# Interface mutations in a minibinder against a Capnocytophaga mobilization protein

The starting design is an 89-residue minibinder that sets three strands and a helix against a mobilization protein from Capnocytophaga. All structures and outcomes here are computed, not measured in an assay.

Target sequence: MKISIKISKDGLDSLNFVLQKSSLVRSITREERTNKSILEEVARKVYLMHGNFTGNKPKKFNLKYHQASVLEYWLRSILPSVSMINNDYYLQIHKIANELHQELV

Starting design: MSLKEKAKKLRVRVQRKDDGTVHVFFVLRPGPGVTKEDVKEALRAKIRKEAPHLSEEEIEEILDFADEVLDEYYASGSSEDLLVQVSAR

Predicted starting complex, target first:
């Protein structure tokens, strides 16, 4: 099952920042290790998309259902921490989490 | 640097889930004034307050991971914000 959202350059910048700078999750349960592995898959996809992003128009961002589910969960977990760093990042991440939620329901 | 000014550069957050899983987050802004020891003291205090079920051994495991990350961060000379998550049970 595929989940698709449109992501702007600013959205992708914010998402790449969070995924690249917060990769230091230590996981002690199989579930948390699985979630970390899934986030690392998403991080690589976002990193490549970020590096190849051209133009000004939002682009289609595709995820498998489990990737989108884990990403939304994690983004909501880190939102309070992101608000400390950059309010524009916070707004973009919050928007992405909400768009993921809408597609996952 | 005052405690108020350190608080502008360091924030610690603990999320305790119903199943006993603990997510510990910290954000550290670049620049002088906040030491590795400051971060570890803040983490220890917050974990003890928010997740009192964790043993001292489990707390020290979290702090050891933070120590490794902070050593790398300070050695790199990074000018970027650091966001870290550590999960424990």
């Amino acid at each position: 099952m595929k989940i698709s959202i449109k992501i702007s350059k600013d959205g992708l910048d914010s998402l790449n920042f969070v995924l690249q700078k917060s990769s230091l999750v230590r996981s002690i349960t199989r579930e948390e290790r699985t979630n970390k592995s899934i986030l690392e898959e998403v991080a690589r996809k976002v990193y490549l998309m970020h590096g190849n992003f051209t133009g000004n128009k939002p682009k289609k961002f595709n995820l498998k259902y489990h990737q989108a589910s884990v990403l939304e969960y994690w983004l909501r977990s880190i939102l309070p921490s992101v608000s400390m760093i950059n309010n524009d990042y916070y707004l973009q991440i919050h928007k992405i989490a909400n768009e993921l939620h809408q597609e996952l329901v | 640097m005052s405690l108020k000014e350190k608080a502008k550069k360091l924030r610690v957050r603990v999320q305790r889930k119903d199943d006993g899983t603990v997510h510990v987050f910290f954000v550290l802004r670049p620049g002088p004034g906040v030491t590795k020891e400051d971060v570890k003291e803040a983490l220890r205090a917050k974990i003890r307050k928010e997740a009192p079920h964790l043993s001292e051994e489990e707390i020290e495991e979290i702090l050891d991971f933070a120590d490794e990350v902070l050593d790398e961060y300070y050695a790199s000379g990074s000018s970027e914000d650091l966001l870290v998550q550590v999960s424990a049970r």

Target residues are labelled as such throughout, and all others belong to the binder. On strands 1 and 2, R11, R13, K17, F25 and V27 face a helical surface running from target Y73 to I85. Strand 3 lies along the loop from target V25 to T29, pairing its backbone with that of target R26, while helix 3 covers target L24 and R26. In a binder loop, E80 forms a salt bridge with target K21.

Each trial mutates the running best, initially the starting design, and is compared with it.

## Trial 1: E80W+S87A

Introducing E80W+S87A is predicted to lower binding sharply, and the starting design stays. Tryptophan cannot replace the salt bridge from E80 to target K21, whereas alanine could in principle keep the backbone pairing of S87 with target R26. The variant has no reliable modelled placement, so neither mutation can be singled out.

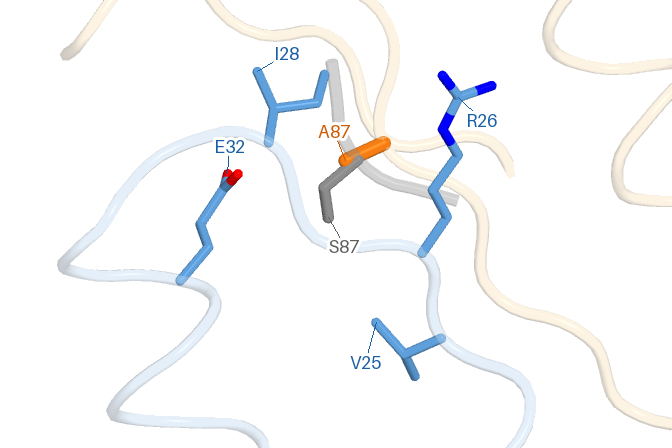
S87A is shown near target V25, R26, I28 and E32, with the old side chain gray, the new one orange and target residues blue. The close-ups each come from a single predicted structure, whose polar contacts are dashed; some don't hold up in repeat predictions, and the text doesn't count them.

## Trial 2: E61Q

The E61Q variant shows no real predicted gain or loss and is not kept. E61, in helix 3, hydrogen-bonds through its backbone to target R26. Q61 has no consistent partner, while H23 gains a hydrogen bond to target Y73. The two changes may offset each other, or both may matter little.

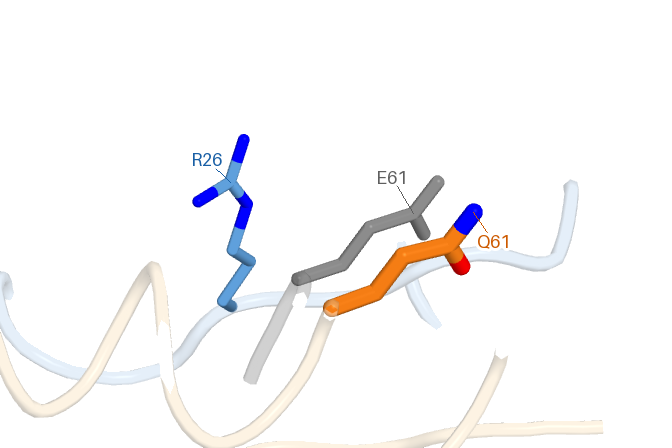
E61Q is shown with target R26.

## Trial 3: R29K+F65L+Q85M

The model indicates that R29K+F65L+Q85M strengthens the interface, making this the running best. In a loop, K29 keeps the arginine's hydrogen bond to the backbone of target M84 and also rests against that residue. In helix 3, the smaller L65 retains contact with target R26 but gives up target L24.

On strand 3, M85 still touches target V25, replaces the glutamine's hydrogen bond to target W74 with packing, and pairs its backbone with target R26. Methionine plausibly suits the nonpolar valine and tryptophan, although this trial cannot apportion credit. Elsewhere, H23 replaces K17 in bonding to target Y73.

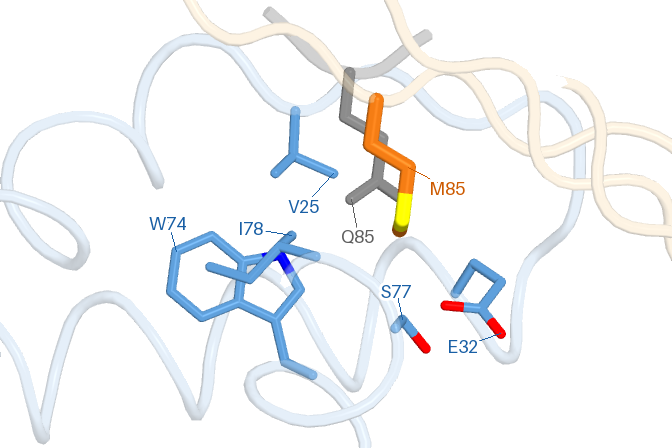
Q85M is shown among target V25, E32, W74, S77 and I78.

## Trial 4: E61Q+V84T

Introducing E61Q+V84T is expected to raise binding, and both mutations are carried forward. V84, on strand 3, only grazes target L24, whereas the similarly sized but polar threonine hydrogen-bonds to that residue's backbone. Q61 settles against target I28, which E61 hardly reaches, and E72 gains contact with target L24.

E61Q alone is neutral in trial 2, which points to V84T as the likelier contributor, though that comparison uses a different background.

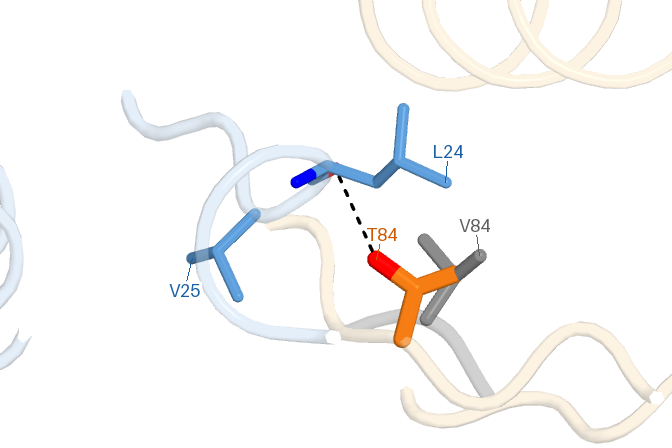
V84T is shown beside target L24 and V25.

## Trial 5: K29L+E72L+D81Q

The K29L+E72L+D81Q variant is dropped, as its predicted binding is far weaker. L29 loses the hydrogen bond to the backbone of target M84. In helix 3, L72 gives up both a salt bridge with target R26 and packing against target L24. In the loop before strand 3, Q81 keeps contact with target I85 and reaches target F17, but lacks the bond from the D81 backbone to target K21. Any of these lost polar interactions could contribute.

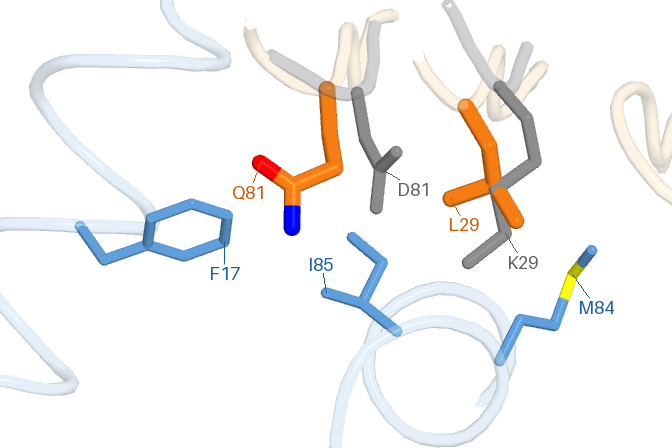
D81Q and K29L are shown with target F17, M84 and I85.

## Trial 6: M85S

In the model, M85S greatly weakens the interface, so M85 stays. Serine preserves the backbone pairing with target R26 but no longer lies against target W74. E72 and L83 also lose packing, and a new salt bridge from K17 to target E32 does not compensate. This single mutation suggests that position 85 needs a side chain long and nonpolar enough to cover the tryptophan ring.

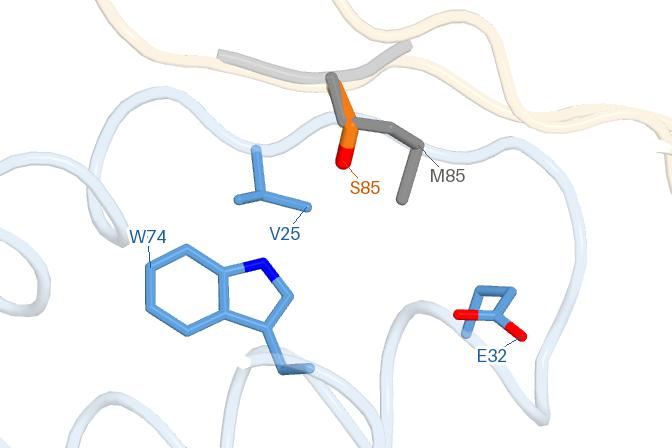
M85S is shown with target V25, E32 and W74.

## Trial 7: V86W

Introducing V86W is predicted to lower binding severely, and it is rejected. V86 makes only marginal contact with target R26, but it sits between M85 and S87, which both pair with the target backbone. A bulky ring may disrupt that pairing or the binder's own fold, although the modelled complex is too uncertain to show the cause.

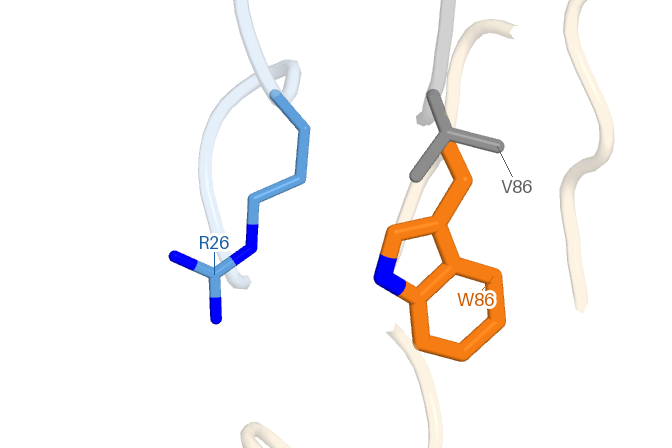
V86W is shown with target R26.

## Trial 8: R11Y

The R11Y variant is predicted to bind better and becomes the running best. On strand 1, R11 leans against target M84, and tyrosine keeps that contact while extending it to target S81. A flat aromatic ring probably covers this uncharged helical patch better than a flexible, charged arginine does.

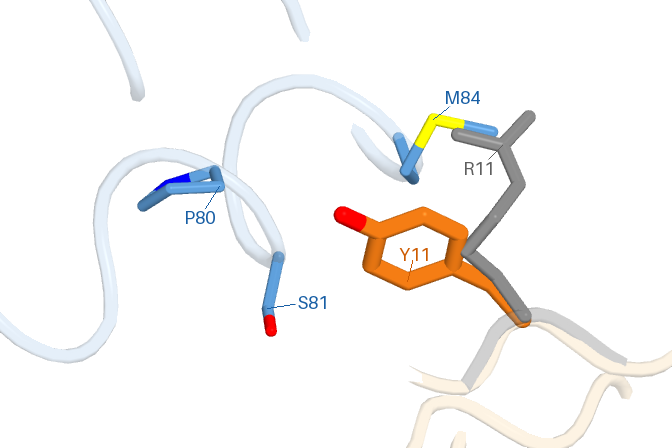
R11Y is shown with target P80, S81 and M84.

## Trial 9: K6R+E50D+E80D

According to the model, K6R+E50D+E80D leaves the interface about as strong, and the running best stands. Positions 6 and 50, in helices 1 and 2, do not engage the target before or after. D80 preserves the salt bridge with target K21, suggesting that either acidic side chain serves here.

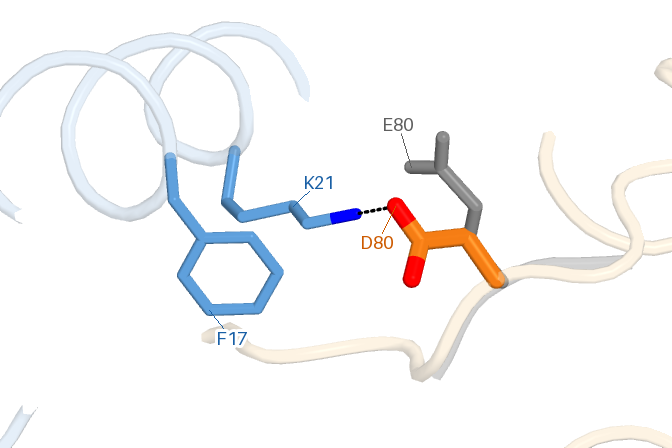
E80D is shown with target F17 and K21.

## Trial 10: K4E+V34L+A51L

Introducing K4E+V34L+A51L is expected to leave binding essentially unchanged, and the set is not adopted. Position 4 lies in helix 1, and positions 34 and 51 lie in loops. None holds a lasting target contact in either form, which probably explains why even a charge reversal is tolerated.

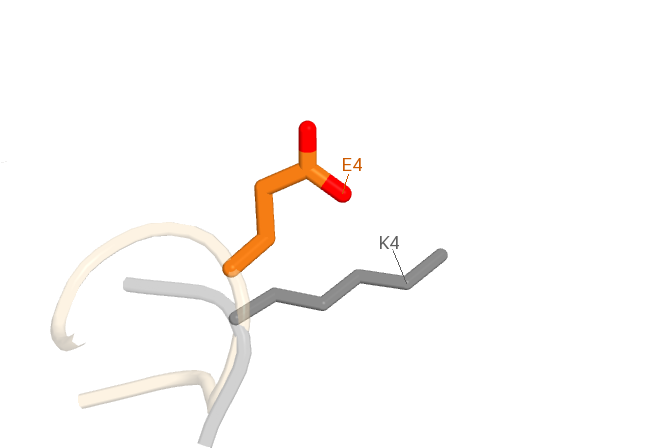
K4E is shown with no target residue close enough to draw.

## Trial 11: T84F

The T84F variant binds far worse in the prediction and is discarded. Phenylalanine has no hydroxyl to bond with the backbone of target L24 and merely brushes that residue. L65, E72 and S87 also lose contacts along this stretch of the target, despite new packing by M85 and S87. Together with trial 4, this suggests that position 84 favors a small hydrogen-bonding side chain over a nonpolar one.

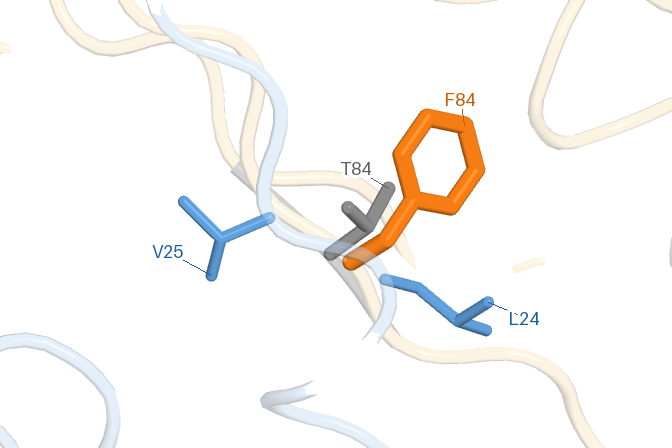
T84F is shown beside target L24 and V25.

## Trial 12: D81L+S87A+R89V

The model finds that D81L+S87A+R89V weakens the interface markedly, so none is retained. L81 adds contact with target F17 but loses the backbone bond to target K21. S87 makes backbone hydrogen bonds with target R26, S27 and I28, whereas A87 holds only target R26. At the chain's end, V89 fits against target I28 more closely than arginine does. The added nonpolar contact apparently fails to repay the lost hydrogen bonds, which include that of K29 to target M84.

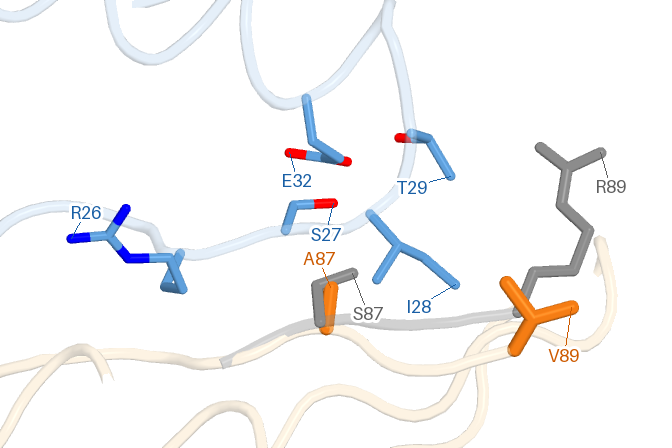
S87A and R89V are shown with target R26, S27, I28, T29 and E32.

## Trial 13: D81N+M85Q+R89N

Introducing D81N+M85Q+R89N lowers predicted binding steeply, leaving the running best in place. N81 stays against target I85 but loses the backbone bond to target K21. Q85 keeps its backbone pairing and touches target V25 in place of W74. N89, like arginine, only skims target I28 and T29. The loss of tryptophan contact echoes trial 6, but its effect cannot be separated from those of the other mutations.

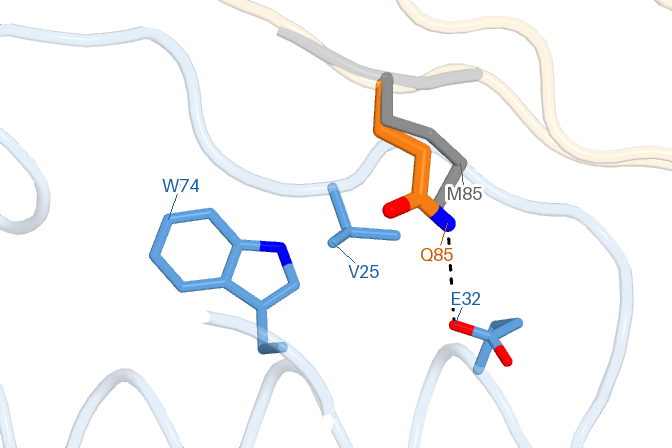
M85Q is shown with target V25, E32 and W74.

## Trial 14: H23Y+E58Q

The H23Y+E58Q variant has weaker computed binding and is set aside. On strand 2, H23 now hydrogen-bonds to target E32, and tyrosine keeps that bond while adding packing. Position 58, in helix 3, has no stable target contact in either form. A like-charge approach between D19 and target E31 also disappears, so the contacts do not explain the decline.

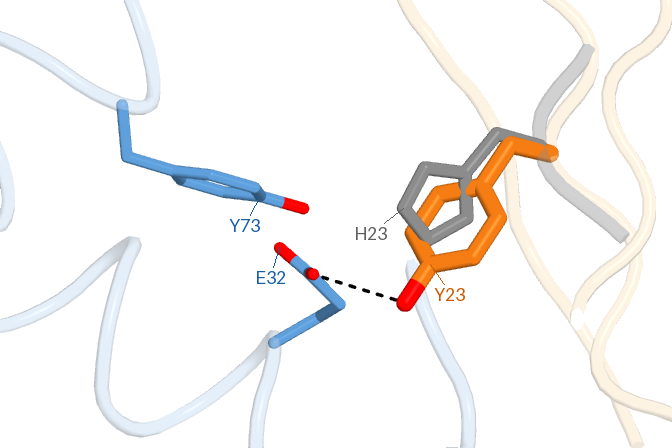
H23Y is shown with target E32 and Y73.

## Trial 15: E72D+L82F

Modelling indicates that E72D+L82F greatly weakens the interface, and the pair is rejected. The shorter D72 retains the salt bridge with target R26 but no longer reaches target L24. On strand 3, F82 exchanges a glancing contact with target L24 for equally faint ones with target S22 and S23. Y11 also loses contact with target S81. The lost packing, the bulk of phenylalanine, or both may be responsible.

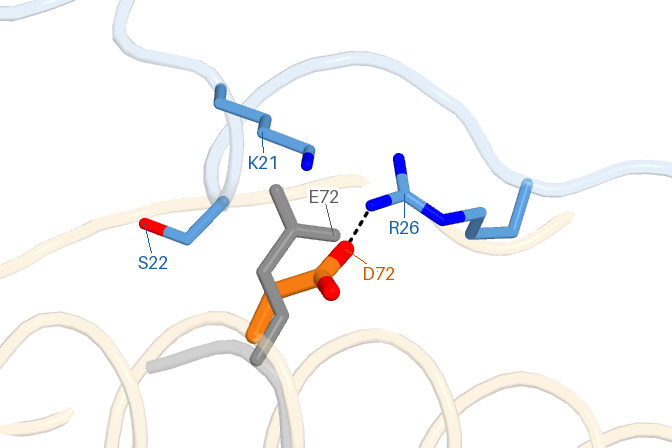
E72D is shown with target K21, S22 and R26, with the old binder laid onto the new pose.

## Trial 16: K17T+E80Y+D81P

Introducing K17T+E80Y+D81P is predicted to lower binding, and the running best is unchanged. T17 gives up a slight contact with target Y73. The links to target K21 both disappear, as Y80 has no charge for a salt bridge and P81 lacks the aspartate's backbone bond. Proline does lie against target F17 and I85, but release of the target lysine is a plausible reason for the decline.

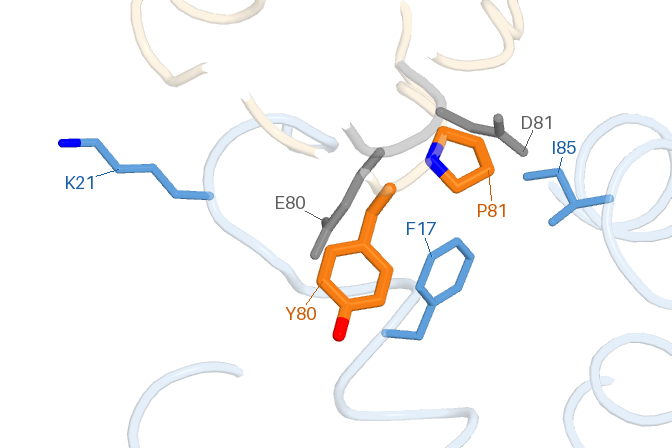
D81P and E80Y are shown with target F17, K21 and I85.

## Final design: R11Y+R29K+E61Q+F65L+V84T+Q85M

The overall best is the design from trial 8, which also carries the mutations of trials 3 and 4. It is predicted to bind far better than the starting design, and its interface is modelled with confidence.

Final design: MSLKEKAKKLYVRVQRKDDGTVHVFFVLKPGPGVTKEDVKEALRAKIRKEAPHLSEEEIEQILDLADEVLDEYYASGSSEDLLTMVSAR

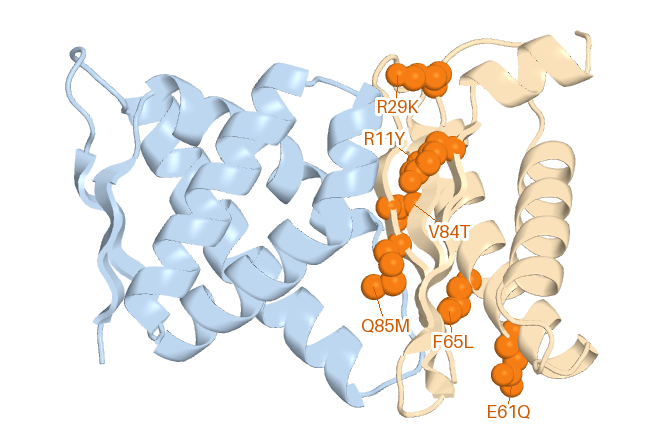
The final complex is shown with the target pale blue, the binder pale orange and the side chains that differ from the start as orange spheres.

## What the predictions favor against this target

The predictions favor a binder strand that pairs with the backbone of target R26 and I28, here through positions 85 and 87. Single mutations give the firmest support for a small hydrogen-bonding threonine at 84, a long nonpolar methionine at 85 against target W74, and an aromatic tyrosine at 11 over target S81 and M84. Nonpolar F25, V27 and L83 also cover the target's helical surface, though no trial tests them.

Evidence for the polar anchors comes from combined mutations and is less certain. It favors an acid at 80 for target K21, glutamate at 72 to reach both target L24 and R26, and retention of K29, D81 and S87. Every variant that replaces D81 loses its backbone bond to target K21 and fares worse, even when it gains contact with target F17.

The predictions disfavor bulky aromatics at 84 and 86, a short polar residue at 85, and trading salt bridges or hydrogen bonds for extra nonpolar contact at the edges of the site.